# Designing a minibinder against ribosomal protein uL24

The target was large ribosomal subunit protein uL24 from Bacillales.

Target sequence: MGAKRPNKLHIKAGDTVIVMRGKDAPTRNKDGKVVYTRGRVLKVFPKEQRALVEGCNMVKKHTRPSPKNPQGGIIEVEAPIHISNLMLEDPKTKEPTRIGYKFVEGKDGKMKKVRYAKKSGEVIDK

Starting binder sequence: DDDDDKLIIKLTVFLYIYENLNEKDKEKYAKSFLKELKKTKDYEKAKSMMADDDSSEVFKKYFKSQ

A model of the two together, with the target as the first chain:
């Protein structure tokens, strides 16, 4: 169940998001079509307003080799992205979308609050 | 905030290495990491960052009991 502060919780781990700013920001191809970079949210940091997005905003980190850690060397990890630079992917159109909330009936007959893509109307939560 | 990003990256690297260790080495690595982190001004923020993932085995095992 989400909190009453939608901005803190509007993006959740497991969501597919599109990066809107920075090095992974949208570009246009020769036909004028927008090309998006997208990924699955690995983790959110509500107080910091950041998220880690799989395959996005990658940085290389040097780890020193040691006798006890022979796996030292260069690893790639996701650097955090401020949530203001992310938009949810509309599950129907595959484009960035703003979201709304509505109540739908669950299997147990109880109403539950779900997120939906505003442009298509498609429910994001299942 | 540049300092928050650096700390998140440090924690992300820690988790990557932790998850790739065998079970005997995981505890030793995590305790060593936590010991060094406690010497810094970042410990309380790191604890708060890890607390937002209550289902995390790392948080439950090493950060919650501190």
């Amino acid at each position: 169940m989400g909190a009453k502060r939608p901005n803190k919780l509007h993006i959740k781990a497991g969501d597919t998001v599109i990066v809107m700013r920075g090095k992974d920001a949208p570009t246009r191809n020769k036909d004028g079509k927008v090309v998006y970079t997208r990924g699955r949210v690995l983790k959110v940091f509500p107080k910091e307003q950041r998220a880690l997005v799989e395959g996005c905003n990658m940085v290389k980190k040097h780890t020193r080799p040691s006798p006890k850690n022979p796996q030292g060397g260069i690893i790639e990890v996701e650097a955090p992205i401020h949530i203001s630079n992310l938009m949810l992917e509309d599950p129907k159109t595959k484009e960035p979308t703003r979201i709304g909330y509505k109540f739908v009936e669950g299997k147990d007959g109880k109403m539950k609050k779900v997120r939906y893509a505003k442009k298509s109307g498609e429910v994001i939560d299942k | 905030d540049d300092d928050d990003d650096k700390l998140i990256i440090k924690l992300t690297v820690f988790l990557y290495i932790y998850e790739n260790l065998n079970e005997k080495d995981k505890e030793k690595y995590a305790k060593s990491f936590l010991k060094e982190l406690k010497k810094t001004k970042d410990y309380e923020k790191a604890k708060s960052m890890m607390a937002d993932d209550d289902s995390s085995e790392v948080f439950k095992k090493y950060f919650k009991s501190q």

All structures here were predicted, and every verdict on binding was computed from their interfaces rather than measured.

## The edges of the interface

The first design, I to H at position 17 with D to G at position 52, was predicted to leave the binder far less able to bind the target. Binder I17, on helix 1, had only grazed target T63, and D52, in a binder loop, had brushed target P46. The variant could not be placed reliably, and such faint contacts hardly explained why. The starting design remained the running best.

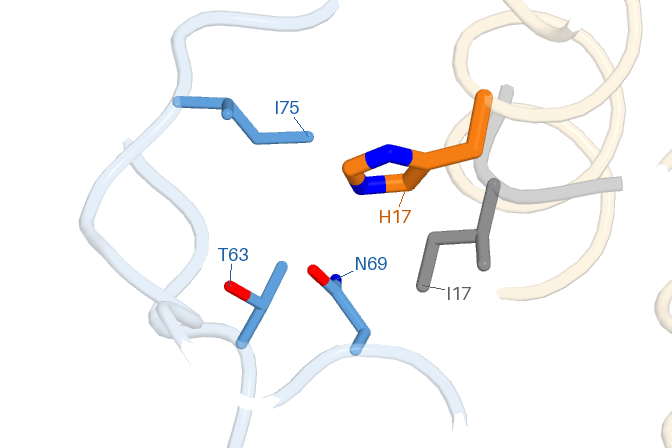
I to H at binder position 17, with the old side chain gray, the new one orange, and target T63, N69 and I75 blue. Only one of the repeated predictions is pictured each time, with dashes for its possible hydrogen bonds; the discussion ignores those that don't recur across predictions.

Against the running best, D to H at position 4 ranked lower for predicted binding. Both side chains lay against target E48 from the beginning of helix 1, but binder I8 lost its contact with target R50. Removing an acid from beside another acid might have looked helpful; perhaps the disturbance a turn along the helix outweighed any relief.

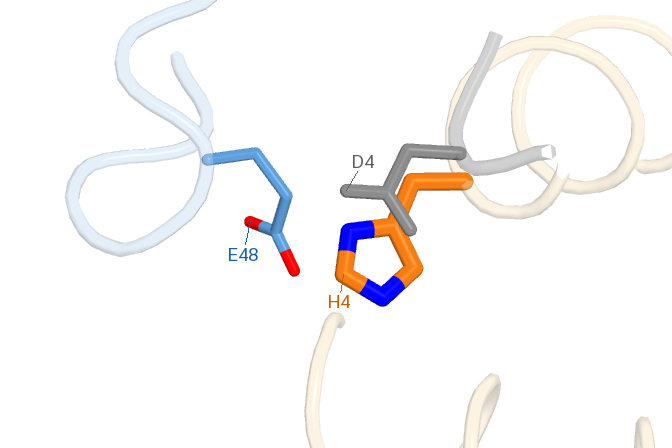
D to H at binder position 4, beside target E48.

Combining D to H at position 4 with D to M at position 52 greatly weakened modelled binding. The binder aspartates had met target E48 and, faintly, P46, and now no dependable arrangement emerged. Since H4 alone had cost less, the methionine probably added to the damage.

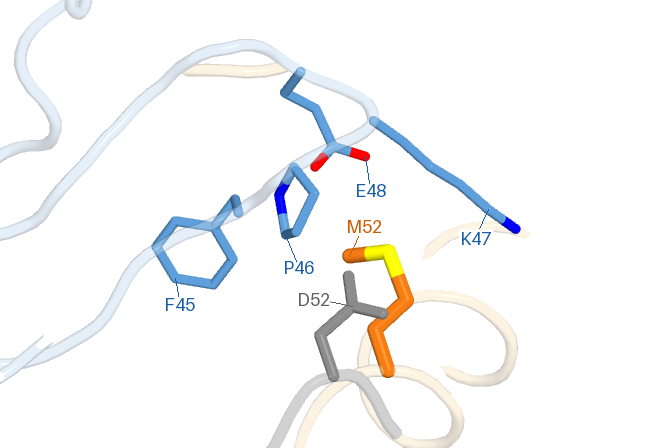
D to M at binder position 52, with target F45, P46, K47 and E48.

## Helices 1 and 3 against the target's strands

T to H at position 12 with Y to K at position 16 was expected to make the binder better able to bind. On helix 1, T12 had rested on target V77 and Y16 on target I75. Now H12 lay against target L52 and E78, hydrogen bonding to the glutamate, while K16 covered V77 and formed a salt bridge with E78. Giving that carboxylate polar partners plausibly explained the gain, though this design could not divide the credit. Both mutations were carried forward.

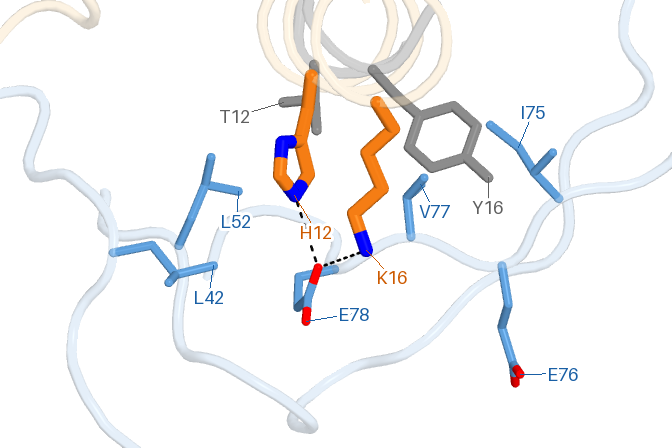
T to H at binder position 12 and Y to K at position 16, with target L52, I75, V77 and E78.

Compared with this new running best, I to P at position 8 with K to R at position 28 ranked far lower for predicted binding. Binder I8 had nestled among target F45, R50, L52 and P80, whereas K28, on helix 2, had no consistent partner. The variant's placement was uncertain. I suspected the proline, which lacks the amide hydrogen a helix needs.

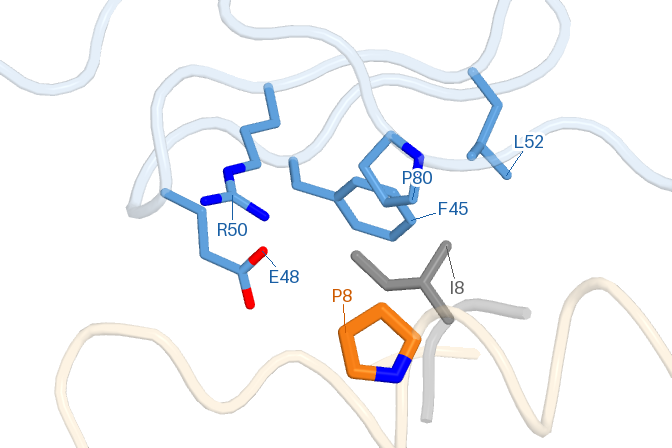
I to P at binder position 8, with target F45, R50, L52 and P80.

M to H at position 49 with D to Y at position 54 sharply reduced computed binding. M49, on binder helix 3, had leaned on target F45 and E48, while binder D54 had made no lasting contact. No trustworthy complex emerged. Histidine may have suited the phenylalanine ring less than a flexible, greasy methionine did, but the tyrosine could also have contributed.

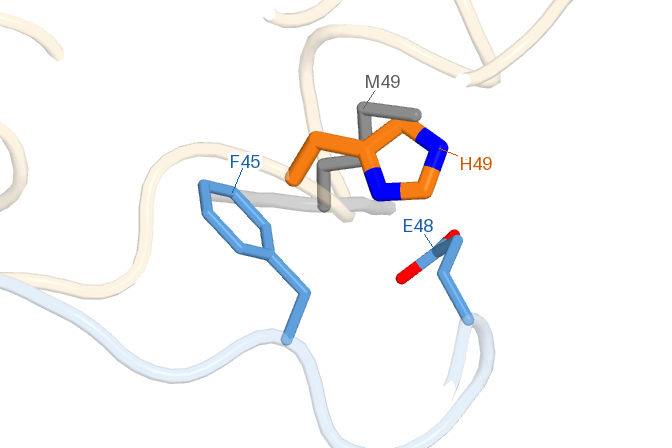
M to H at binder position 49, overlaid on the earlier design's pose beside target F45 and E48.

I to V at position 9 with K to R at position 28 was predicted to leave the binder about as able to bind. Binder V9 kept the isoleucine's contacts with target K61 and A79 but no longer reached P80, and R28 just brushed target P67, where lysine had held no steady contact. Neither was kept, though the tolerance of R28 here strengthened the case against the earlier proline.

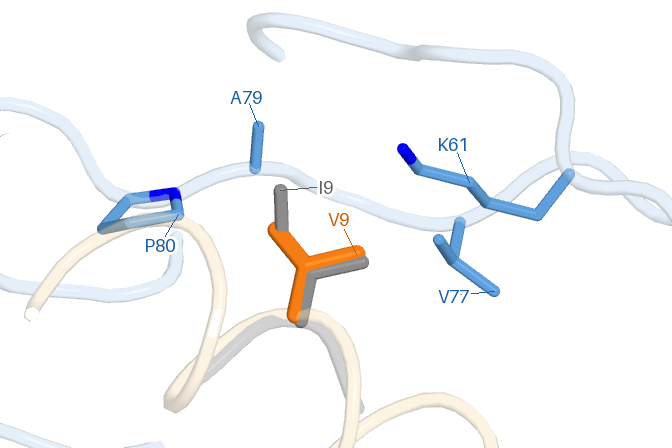
I to V at binder position 9, with target K61, V77, A79 and P80.

Set beside the running best, V to I at position 13 ranked about equally for modelled binding. Either side chain sat against target K61, I75 and V77, although binder I17 lost its contact with target T63. The site seemed to accept an extra carbon without rewarding it, and valine stayed.

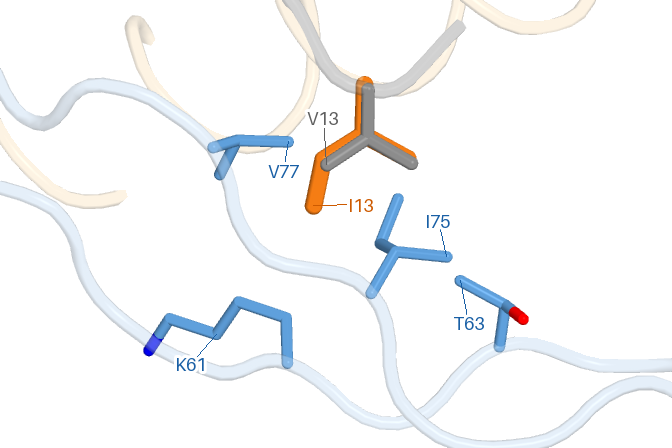
V to I at binder position 13, with target K61, T63, I75 and V77.

## Helix 2 and the middle of helix 1

K to H at position 28 left predicted binding essentially as it was. Neither residue engaged the target consistently from helix 2, so there was apparently little to gain or lose. The mutation was not retained.

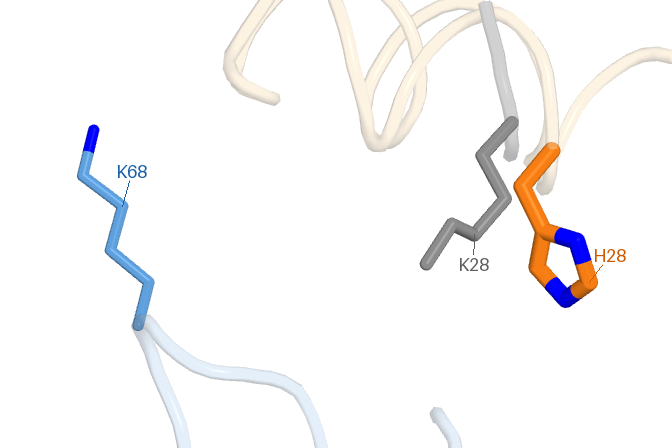
K to H at binder position 28, with target K68.

The reversion K to Y at position 16 was expected to leave the binder much less able to bind. It removed the lysine that had covered target V77 and paired with E78, and the binder no longer docked convincingly. This isolated the importance of K16, probably through its charge, at least alongside H12. Tyrosine had been accommodated next to T12 in the starting binder, so the two positions seemed interdependent.

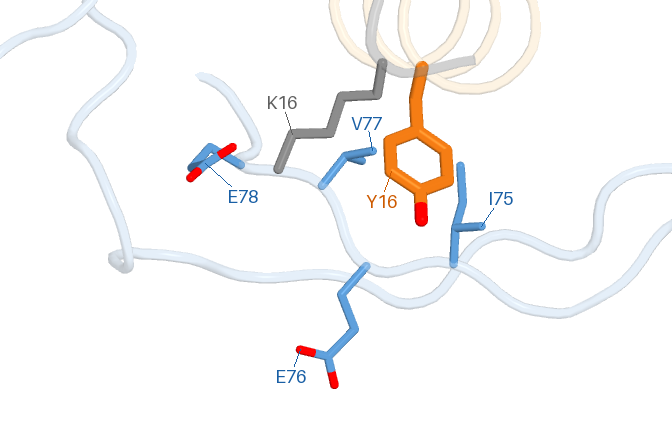
K to Y at binder position 16, with target I75, E76, V77 and E78.

Relative to the running best, K to Y at position 16 with S to K at position 48 ranked far lower for computed binding. Besides the salt bridge to target E78, this gave up the helix 3 serine that had hydrogen bonded to target K47. The binding mode was unresolved. The reversion alone had already been very costly, so the effect of binder K48 could not be judged.

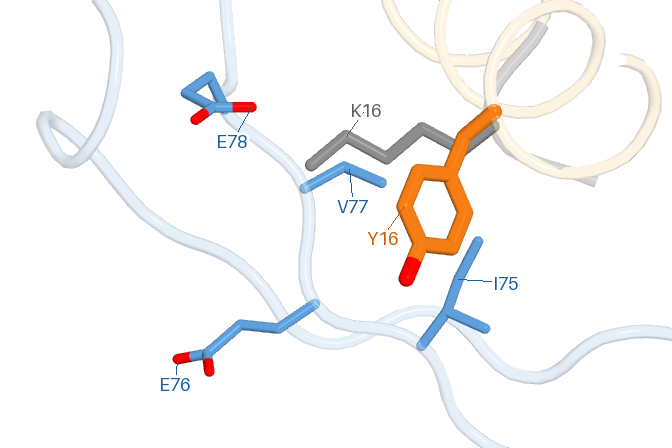
K to Y at binder position 16, superimposed on the earlier design's pose near target V77 and E78.

H to Y at position 12 with I to S at position 17 greatly weakened predicted binding. Binder Y12 still met target L52 and E78 and also reached L42, but the hydrogen bond to E78 disappeared. Binder S17 only skimmed target T63 and I75, where isoleucine had sat firmly on T63. Either loss could have mattered, and the larger ring's extra reach did not compensate.

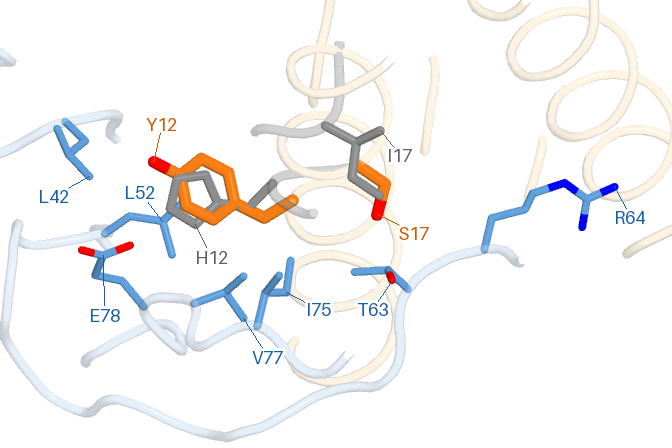
H to Y at binder position 12 and I to S at position 17, with target L42, L52, T63, I75 and E78.

H to D at position 12 with D to P at position 54 was predicted to make the binder far less able to bind. No reliable geometry was available to inspect. Aspartate would have put a negative charge where histidine had hydrogen bonded to target E78, a likely repulsion. Binder D54 had lacked a regular partner, but proline might have distorted its loop.

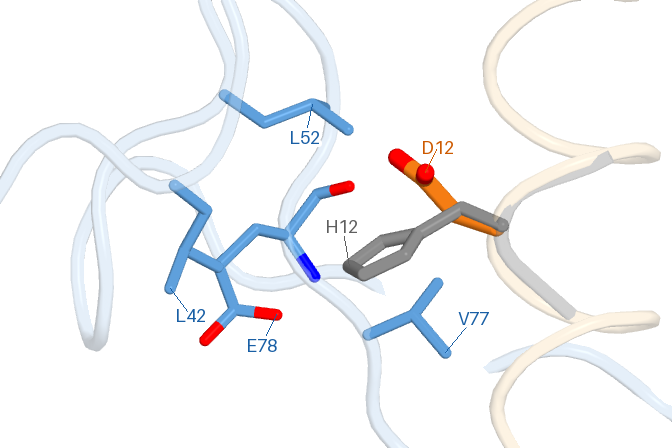
H to D at binder position 12, laid over the earlier design's pose with target L42, L52, V77 and E78.

## Around target F45, R50 and K43

Against the running best, I to F at position 8 with D to S at position 52 ranked much lower for modelled binding. Binder I8 had fitted among target F45, R50, L52 and P80, and in the running best D52 formed a salt bridge with target K43. The variant had no well-defined placement. The ring may have been too bulky, though the loop mutation could not be excluded.

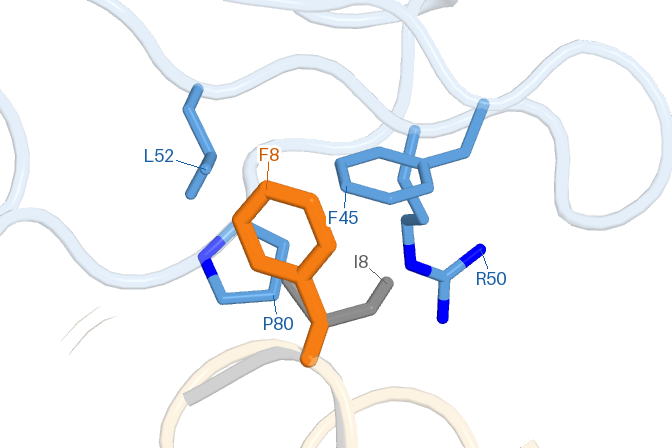
I to F at binder position 8, overlaid on the earlier design's pose among target F45, R50, L52 and P80.

D to N at position 5 with I to L at position 8 severely weakened computed binding. Binder N5 made only a hydrogen bond to target R50, giving up the aspartate's salt bridge and its contact with P80. Binder L8 kept target F45 and P80 but lost R50 and L52, while H12 picked up target V77. Both mutations looked conservative, yet one removed a charge and the other moved a branch point, and either might have loosened this patch.

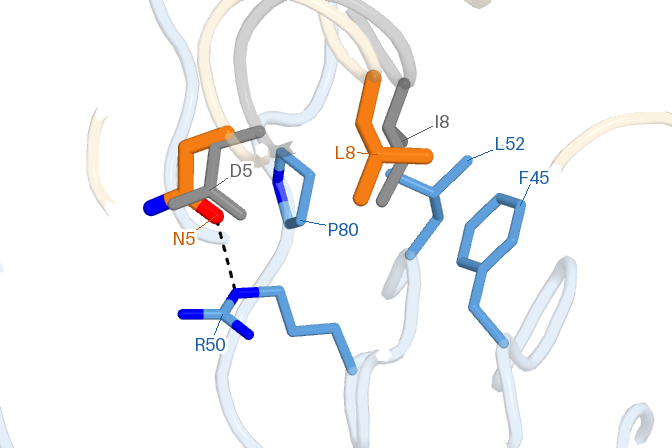
I to L at binder position 8 and D to N at position 5, with target F45, R50, L52 and P80.

K to H at position 28 with D to E at position 52 was expected to leave the binder roughly as able to bind. Binder H28 now grazed target P67, while E52 traded the salt bridge with target K43 for glancing contacts with V44, F45 and P46. As H28 alone had been neutral, that bridge appeared dispensable, at least with an acid still in place. The running best was unchanged.

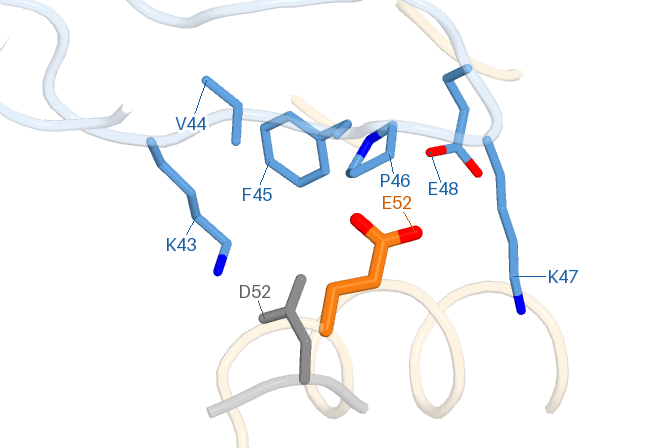
D to E at binder position 52, with target K43, V44, F45 and P46.

## The N terminus and helix 2

Compared with the running best, D to S at position 1 with E to K at position 36 ranked higher for predicted binding. Binder S1 brushed target R50 just as the aspartate had. On helix 2, E36 had made no steady contact, whereas K36 came near the similarly charged target R64, and binder I17 slipped off target T63. These contacts did not explain the gain. Both mutations were carried forward.

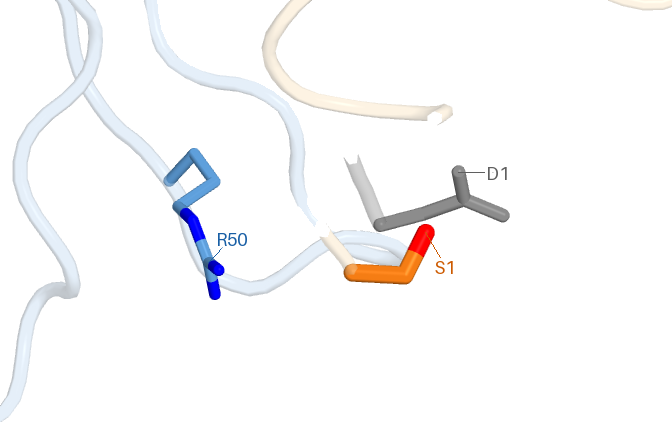
D to S at binder position 1, beside target R50.

L to F at position 34 strengthened modelled binding. Neither side chain made a persistent contact with the target from helix 2, but binder I17 regained target T63, and binder M50 settled against target K43 and F45. The larger hydrophobic residue may have adjusted the binder's own packing and so repositioned helices 1 and 3. This mutation was kept.

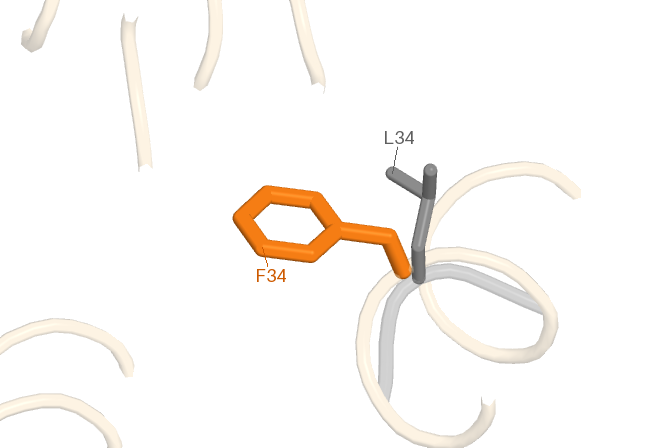
L to F at binder position 34, with no target residue near enough to be drawn.

## The whole interface

The best design overall carried S1, H12, K16, F34 and K36. It ranked far above the start for predicted binding, and its interface was modelled with confidence.

Final binder sequence: SDDDDKLIIKLHVFLKIYENLNEKDKEKYAKSFFKKLKKTKDYEKAKSMMADDDSSEVFKKYFKSQ

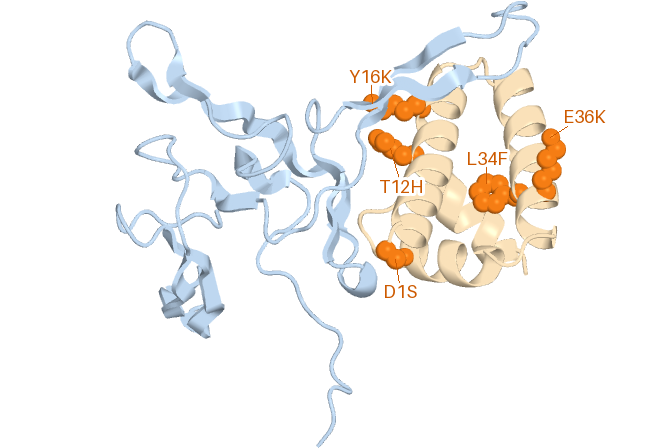
The final complex, with the target pale blue, the binder pale orange, and side chains that differ from the start as orange spheres.

The predictions favored a helix laying aliphatic side chains along the target's strands, flanked by complementary charges. Binder I8 suited the patch of target F45, R50, L52 and P80, while positions 9 and 13 accepted isoleucine or valine, and I17 covered target T63 and I75. Toward one end, binder D5 paired with target R50, and aspartate was preferred to histidine at position 4. Toward the other, the hydrogen bonding H12 and positive K16 converged on target E78.

Binder S48, M49 and M50 formed a second patch, with serine bonding to target K47 and the methionines against F45. In the final model, binder D54 and S55 also engaged target K43. Away from the contact surface, phenylalanine was favored over leucine at position 34, while position 28 seemed permissive.

The predictions argued most directly against tyrosine at position 16 alongside H12. They also disfavored designs that replaced I8, H12, I17 or M49, or removed the acid at positions 5, 52 or 54, although each of those warnings came from paired mutations.